# Tuning a nanobody against a BsuPI domain protein

The target is an intracellular proteinase inhibitor BsuPI domain-containing protein from Streptosporangiaceae.

Target sequence: MDAISSLSRPYVYVWIEGAYGTETVQLAFTGVGVKPTEDDWRAAEWNTASITREGAEARVLVGPGSPNELPVGTYDVWARVTAPVEQPVMLAGQLPIV

Starting nanobody, numbered sequentially along the chain: QVQLVESGGGLVQAGGSLRLSCAASGLTIRRYGMAWFRRAPGKEREFVAAINPSGTDTYYADSVKGRFTISRDHAKNTVSLQMNSLRPEDTAVYYCAAARVFMSGSAYREGAYSYWGQGTRVTVSA

Folding the sequences together gives this model.
């Protein structure tokens, strides 16, 4: 049973609590249970229409022809926000690519 | 303890309208992509509609496009499905679902969602 899969070029969305939507934001896609290394971080963008006092939504384009091609597999998705002093890192959840 | 509770189902005549609501507790829907699925008698559960965490993007099954509208209310921590121009084939149990990481290309897949409600029954009579 094939569905939309690794051949697609979808956005991956992650809401990030407390973000202003002006910081540098990155997502990482790792094997399940694997922590990201520096080479895993992918540039992401803020969905500017999402920005509120409570946070903002990051997104990254994945799939063939995007900067972030992901082979078939299940991934842990991480977010990293870089502010002047702090750089919080959080595990957002799992993402299956079929 | 995450809980999604659907409400608003009932019996309605064809051509009528219903608004379903999904109240979340134990999670803040702002963080989640949200979706509605439905299961008609004797059939597999199928995708109806989805919305990304911020609410800027919505997705619909072809069978409901133009008739159904998904929306979210972060203050009430609810997601809703406005169903207009109902048809007998819309008869089903409707389920709310949530995904912490939302990918637009897989929003139609049950496997994309980690949390599910118990469902609310909608019956559309001819």

Every structure and outcome here reflects a computed view of the interface, not a laboratory measurement.

## Step 1: p.Met103Ile

Carrying p.Met103Ile in its CDR3 loop, the binder is predicted to bind less well than the starting design. Its Met103 lies against the target's hydrophobic Pro10, Val12, Leu95 and Ile97, whereas the variant has no reliable placement. Isoleucine is also greasy, but it branches near the backbone and may lack the reach this patch needs.

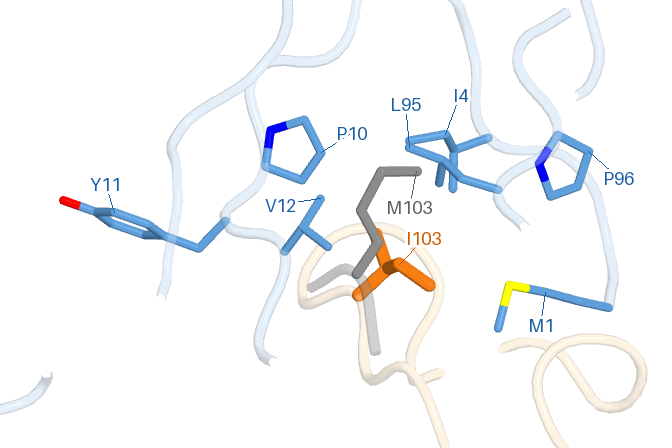
The p.Met103Ile replacement, with the old side chain gray, the new one orange, and target residues including Pro10, Val12 and Leu95 blue. Each close-up shows one of several predicted models, with close polar atoms joined by dashes; some don't hold up in repeat predictions, and the text doesn't count them.

## Step 2: p.Met103Phe and p.Gly111Ser

With p.Met103Phe and p.Gly111Ser in CDR3, the binder is predicted to outperform the running best. Phe103 keeps methionine's partners and adds target Tyr11 and Val62, suggesting that a flat ring fills the patch more completely. Ser111 only grazes target Pro96, as glycine does, and Val98. The ring looks the likelier cause, though neither replacement is tested alone. Both carry forward.

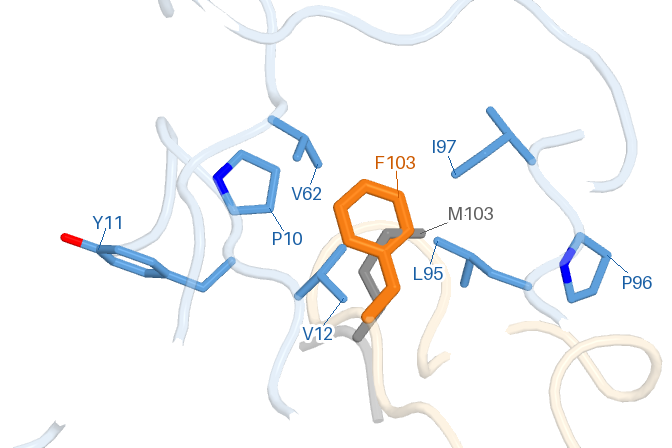
The p.Met103Phe replacement among target Pro10, Tyr11, Val12, Val62, Leu95 and Ile97.

## Step 3: p.Val101Ala and p.Ser104Arg

For p.Val101Ala with p.Ser104Arg, predicted binding is much lower. In the running best, CDR3's Val101 nestles against target Val77 and the strand from Ala92 to Leu95, while Ser104 hydrogen bonds to the backbone of target Tyr11 through both backbone and side chain. The variant's position is uncertain. Alanine may leave a gap, and arginine may crowd the backbone pairing. Neither is kept.

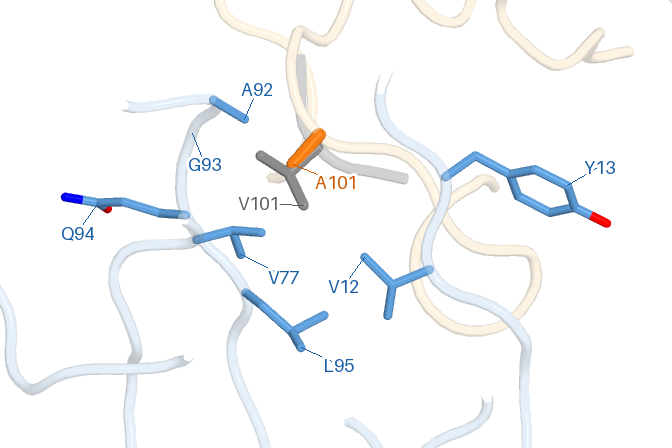
The p.Val101Ala replacement beside target Val77, Ala92, Gly93 and Leu95.

## Step 4: p.Ser54Leu

Modelled binding after p.Ser54Leu is far worse than that of the running best. Ser54, in CDR2, hydrogen bonds to target Asn47 and Glu57 and rests against Ser50. With leucine, no convincing complex emerges, plausibly because a bulky side chain with no hydroxyl suits this polar corner poorly. Serine stays.

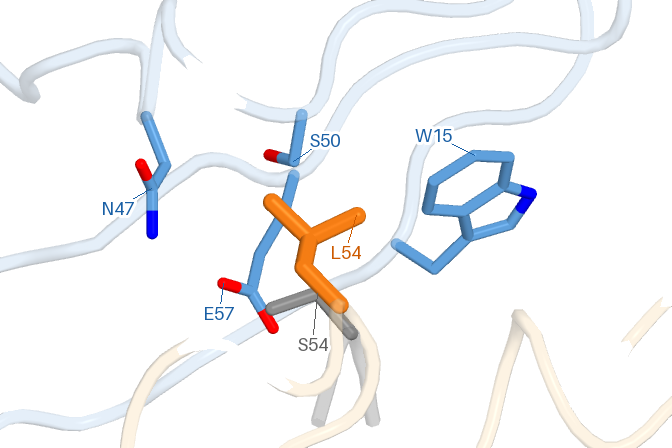
The p.Ser54Leu replacement near target Asn47, Ser50 and Glu57.

## Step 5: p.Ser54Asn and p.Thr56Arg

The variant with p.Ser54Asn and p.Thr56Arg shows sharply reduced predicted binding. The binder's Ser54 and Thr56 share target Asn47 as a hydrogen bond partner, and Thr56 also leans on target Ala49. The new contacts cannot be assigned reliably. Both incoming side chains are polar but larger, hinting that CDR2 needs the fit as well as the polarity. The pair is dropped.

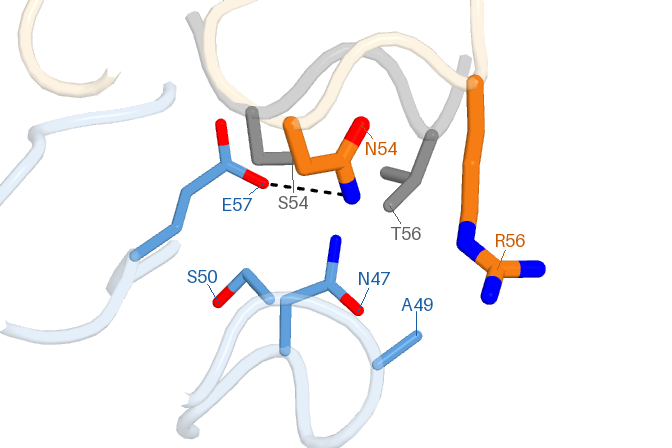
The p.Ser54Asn and p.Thr56Arg replacements by target Asn47, Ala49, Ser50 and Glu57.

## Step 6: p.Phe103Trp and p.Ser104Arg

Where p.Phe103Trp and p.Ser104Arg are made, expected affinity falls steeply, and no trustworthy arrangement is found. Tryptophan could overfill the patch that Phe103 occupies around target Val12, while arginine removes the hydroxyl that bonds to target Tyr11. Arg104 also features in step 3, which makes it suspect without proving it responsible. Both are discarded.

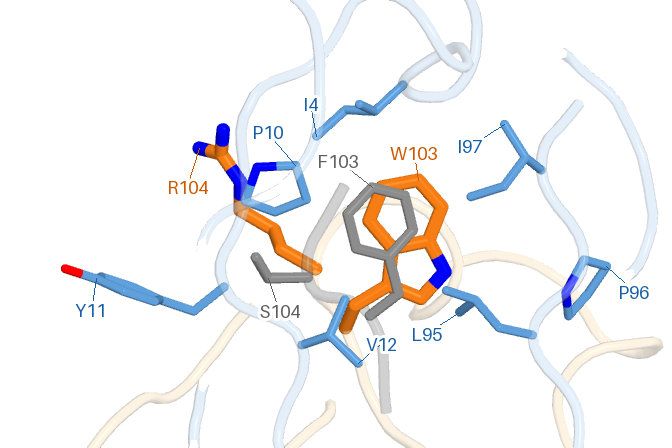
The p.Phe103Trp and p.Ser104Arg replacements with target Pro10, Tyr11, Val12 and Ile97.

## Step 7: p.Val101Leu

Carrying p.Val101Leu, the binder is severely impaired in predicted binding relative to the running best, and it cannot be placed with confidence. Leucine is just one carbon larger than valine and is also hydrophobic. The space by target Val77, Ala92 and Leu95 therefore seems selective for shape, and Val101 stays.

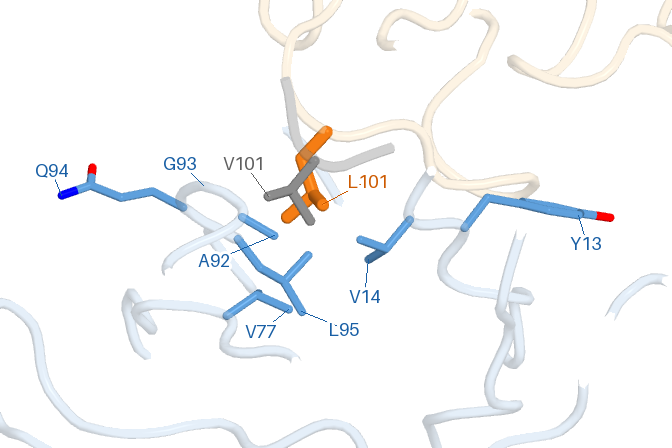
The p.Val101Leu replacement against target Val77, Ala92, Gly93 and Leu95.

## Step 8: p.Arg100Leu and p.Phe102Glu

With p.Arg100Leu and p.Phe102Glu in CDR3, the binder is predicted to underperform the running best by a wide margin. Arg100 touches target Ala92 and hydrogen bonds to its backbone, while Phe102 lies against target Tyr13 and pairs with it backbone to backbone. The variant's geometry is unresolved. Leucine's side chain cannot hydrogen bond, and glutamate trades a ring for a charge, so either could be costly. Neither is retained.

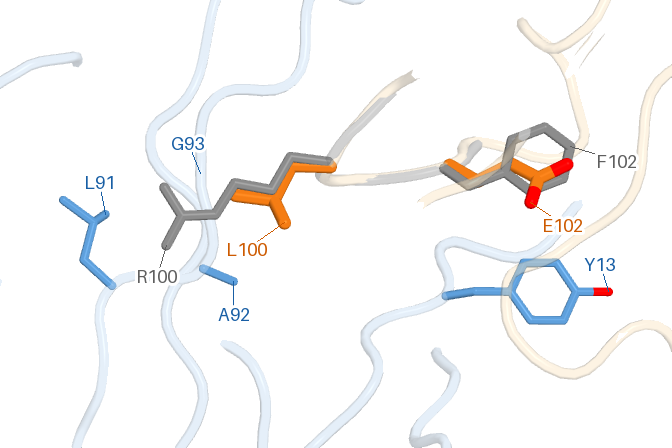
The p.Arg100Leu and p.Phe102Glu variant laid onto the earlier design's pose, near target Tyr13 and Ala92.

## Step 9: p.Ser54Met and p.Ser111Gly

For p.Ser54Met with p.Ser111Gly, computed binding is far lower, with no dependable bound structure. Restoring glycine affects only a faint touch on target Pro96 and Val98. Methionine, like leucine in step 4, removes the hydroxyl facing target Asn47 and Glu57, making it the more probable cause. Both serines remain.

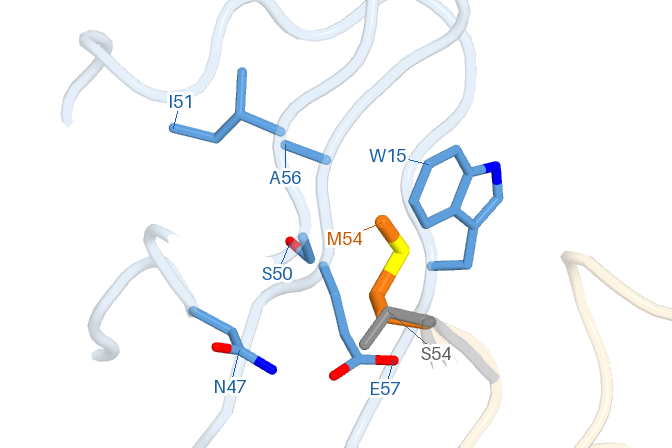
The p.Ser54Met replacement overlaid on the earlier design's pose, beside target Asn47, Ser50 and Glu57.

## Step 10: p.Arg30Met and p.Asn52Gln

Predicted binding after p.Arg30Met and p.Asn52Gln is much worse than that of the running best. Arg30, in CDR1, rests on target Trp15. Asn52, in CDR2, sits against target Tyr13 and hydrogen bonds to Glu57. The variant gives no clear placement, but glutamine may push its amide past the bonding position, and methionine removes a charge near target Glu54. Both are set aside.

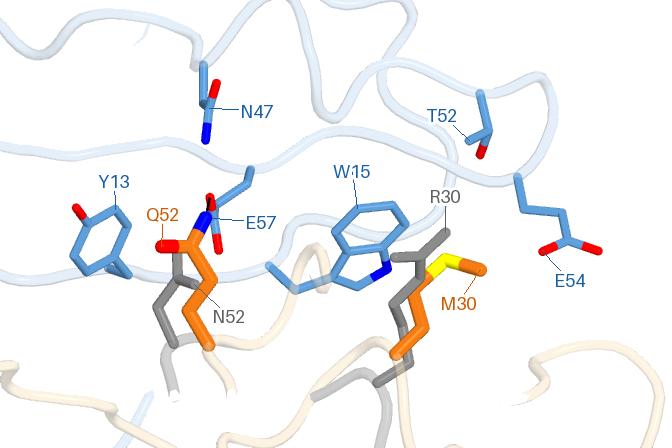
The p.Asn52Gln and p.Arg30Met replacements with target Tyr13, Trp15, Glu54 and Glu57.

## Step 11: p.Ser106Gln

The p.Ser106Gln variant shows improved predicted binding. Ser106, in CDR3, merely brushes target Pro96, whereas Gln106 lies against the target's terminal Val98 and hydrogen bonds to its backbone. The longer polar side chain apparently spans a gap that serine cannot. It joins the running best.

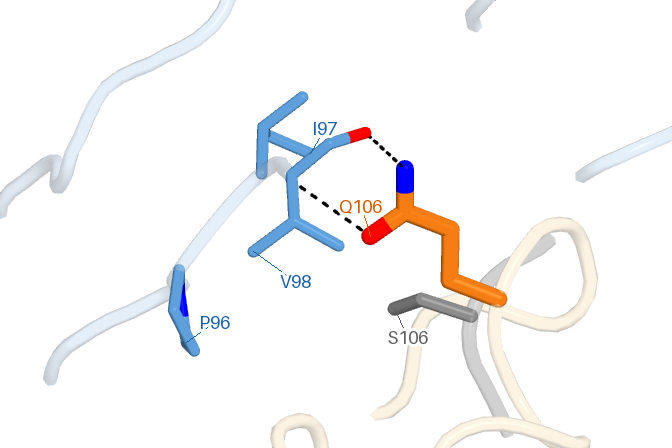
The p.Ser106Gln replacement next to target Pro96, Ile97 and Val98.

## Step 12: p.Phe102Tyr and p.Arg109Ile

Where p.Phe102Tyr and p.Arg109Ile are made in CDR3, expected affinity climbs. Tyr102 preserves the packing and backbone pairing with target Tyr13, and Ile109 meets target Val98 just as arginine does. These unchanged contacts do not explain the gain. However, binder Gln106 acquires a hydrogen bond to the backbone of target Pro96, so the loop may settle more favorably. Both carry forward, with neither singled out for credit.

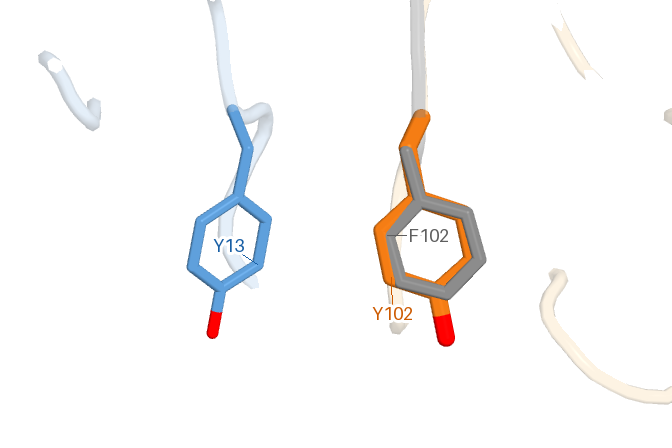
The p.Phe102Tyr replacement beside target Tyr13.

## Step 13: p.Asn52Asp and p.Ser104Ile

Carrying p.Asn52Asp and p.Ser104Ile, the binder is greatly impaired in modelled binding, and its placement is unreliable. Aspartate would put a negative charge where Asn52 bonds to the similarly negative target Glu57. Isoleucine lacks the hydroxyl that Ser104 offers target Tyr11. Either could account for the loss, and the running best stands.

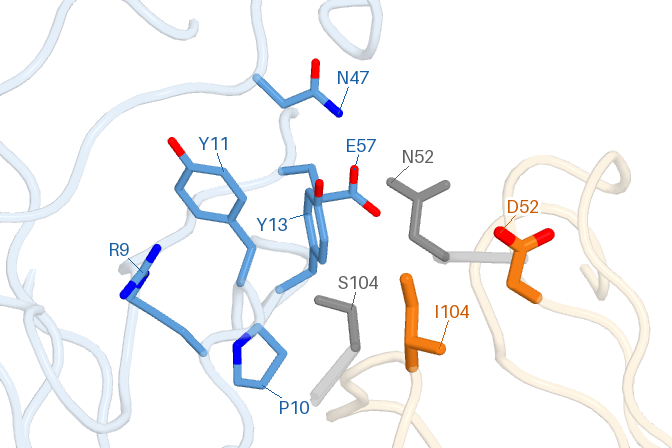
The p.Ser104Ile and p.Asn52Asp replacements with target Tyr11, Tyr13 and Glu57.

## Step 14: p.Val101Leu and p.Ser104Ile

With p.Val101Leu and p.Ser104Ile in place, the binder is predicted to fall far short of the running best, with no credible bound arrangement. Leucine beside target Val77 is damaging by itself in step 7, so this result says little about isoleucine beside target Tyr11. Neither is adopted.

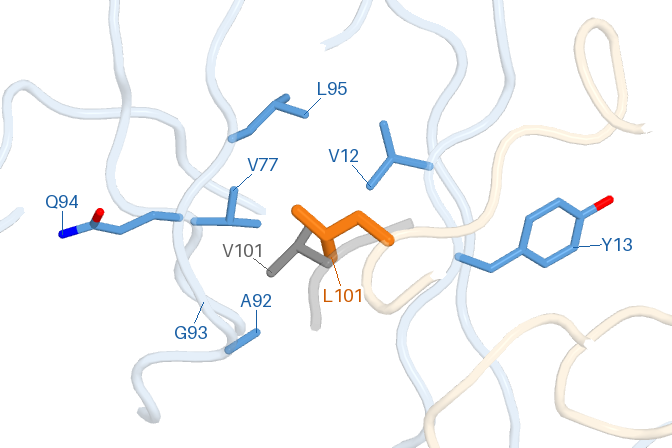
The p.Val101Leu replacement amid target Val12, Val77, Ala92 and Leu95.

## Step 15: p.Arg31His and p.Phe103Leu

For p.Arg31His with p.Phe103Leu, predicted binding is much lower. In CDR1, Arg31's salt bridge to target Glu17 becomes a histidine hydrogen bond, with added packing on target Trp15. Leu103 keeps target Pro10 and Val12 and picks up Leu95, but loses Tyr11, Val62 and Ile97.

Elsewhere, binder Arg100 bonds to the backbone of target Trp15, and binder Val101 reaches target Val14. These additions apparently cannot make up for the lost charge pair and ring, and the variant is dropped.

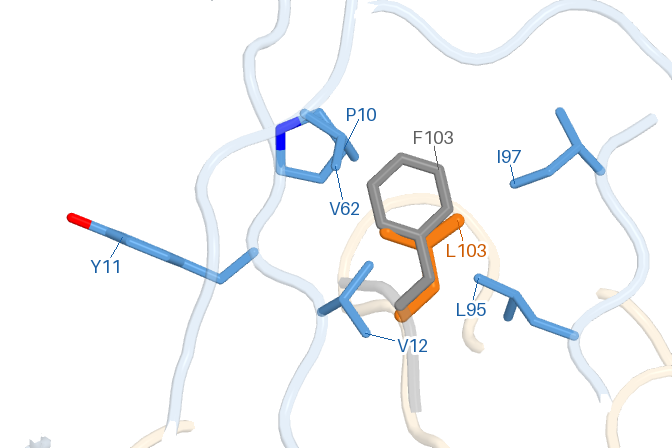
The p.Phe103Leu replacement among target Pro10, Tyr11, Val12, Val62, Leu95 and Ile97.

## Step 16: p.Ser104Met and p.Ile109Leu

Computed binding after p.Ser104Met and p.Ile109Leu is worse than that of the running best. Met104 maintains the backbone pairing with target Tyr11, so a longer side chain can be accommodated, but serine's side-chain hydrogen bond is gone. Leu109 only skims target Val98, where isoleucine packs against it. Both losses may contribute, and neither replacement stays.

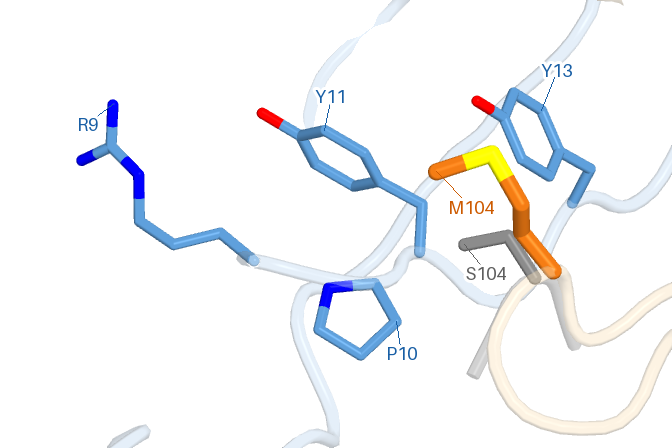
The p.Ser104Met replacement near target Arg9, Pro10, Tyr11 and Tyr13.

## Step 17: p.Asn52Tyr and p.Ala112Trp

The variant with p.Asn52Tyr and p.Ala112Trp shows greatly reduced predicted binding and no well-defined complex. Tyrosine may be too large for Asn52's spot by target Tyr13 and Glu57. CDR3's Ala112 hardly meets target Pro96, and tryptophan there could clash or reshape the loop. Both are left behind.

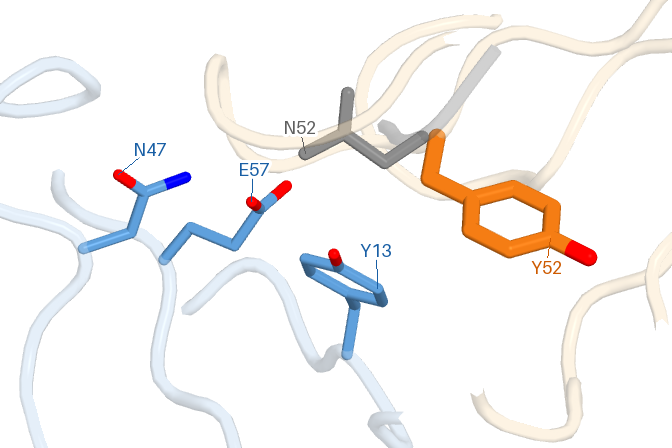
The p.Asn52Tyr replacement superimposed on the earlier design's pose, with target Tyr13, Asn47 and Glu57.

## Step 18: p.Arg30Asn and p.Ser111Val

Where p.Arg30Asn and p.Ser111Val are made, expected affinity drops sharply. The short Asn30 scarcely reaches target Trp15, on which arginine rests. Val111 turns a glancing contact with target Pro96 into packing, while binder Phe103 gains target Leu95 and binder Val101 loses target Gln94. Reduced contact with the tryptophan is a plausible cause, though it is not isolated. The running best is unchanged.

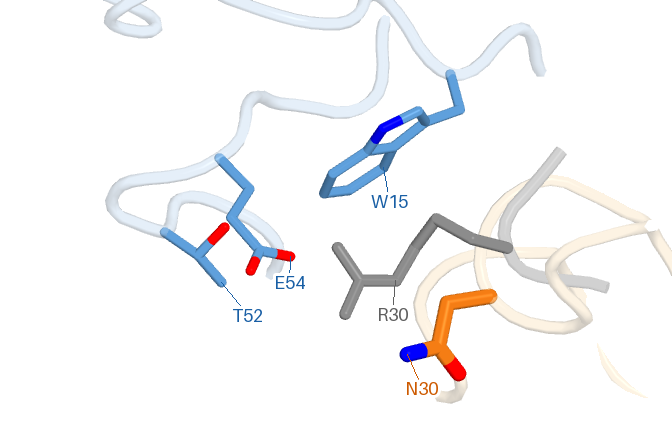
The p.Arg30Asn replacement by target Trp15, Thr52 and Glu54.

## Step 19: p.Tyr59Leu and p.Tyr102Val

Carrying p.Tyr59Leu and p.Tyr102Val, the binder is impaired in predicted binding relative to the running best. In CDR2, Leu59 gives up tyrosine's hydrogen bond to target Tyr13 and touches target Ile4 instead. Val102 still pairs and packs with Tyr13, but binder Pro53 loses contact with it, and CDR3 contacts show mixed gains and losses. A looser hold around target Tyr13 may be responsible. Neither replacement is kept.

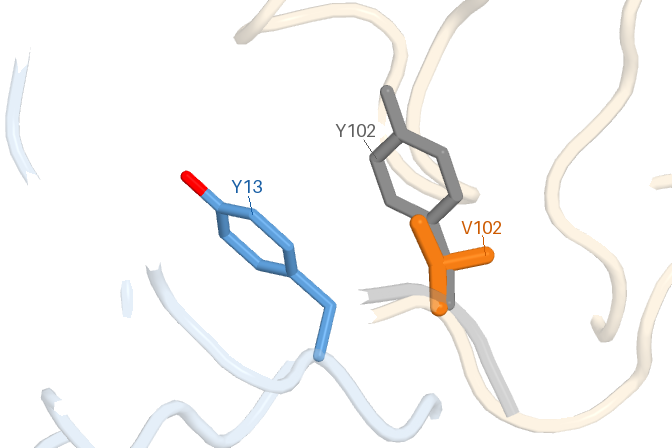
The p.Tyr102Val replacement against target Tyr13.

## The final design

The overall best combines p.Met103Phe, p.Gly111Ser, p.Ser106Gln, p.Phe102Tyr and p.Arg109Ile. It is predicted to bind far better than the starting nanobody, with a confidently modelled interface.

Final sequence: QVQLVESGGGLVQAGGSLRLSCAASGLTIRRYGMAWFRRAPGKEREFVAAINPSGTDTYYADSVKGRFTISRDHAKNTVSLQMNSLRPEDTAVYYCAAARVYFSGQAYIESAYSYWGQGTRVTVSA

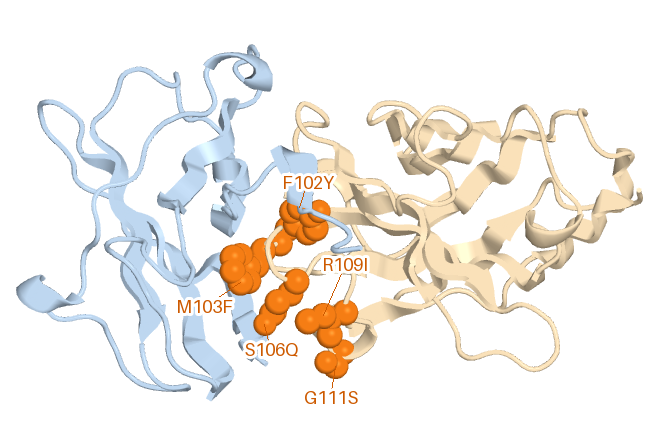
The final complex, with the target pale blue, the binder pale orange, and side chains that differ from the start as orange spheres.

## What this target wants from a binder

The predictions favor a CDR3 whose backbone pairs with target Tyr13 and Tyr11 through positions 102 and 104, with an aromatic residue at 102 and serine at 104. Hydrophobic shape matters alongside that pairing: a compact valine at binder position 101 suits the space by target Val77, and phenylalanine at 103 covers the patch around target Val12. At the edge, binder Gln106 reaches the backbone of target Pro96 and Val98, with binder Ile109 packed nearby.

In CDR2, they favor small polar side chains, with Asn52, Ser54 and Thr56 facing target Asn47 and Glu57, and Tyr59 bonding to target Tyr13. In CDR1, they favor keeping Arg30 on target Trp15 and Arg31 paired with target Glu17.

The clearest things to avoid, each tested alone, are leucine at binder positions 54 or 101 and isoleucine at 103. Paired replacements also argue, less directly, against extra bulk or negative charge at 52, larger residues at 54 and 56, and losing the hydroxyl at 104.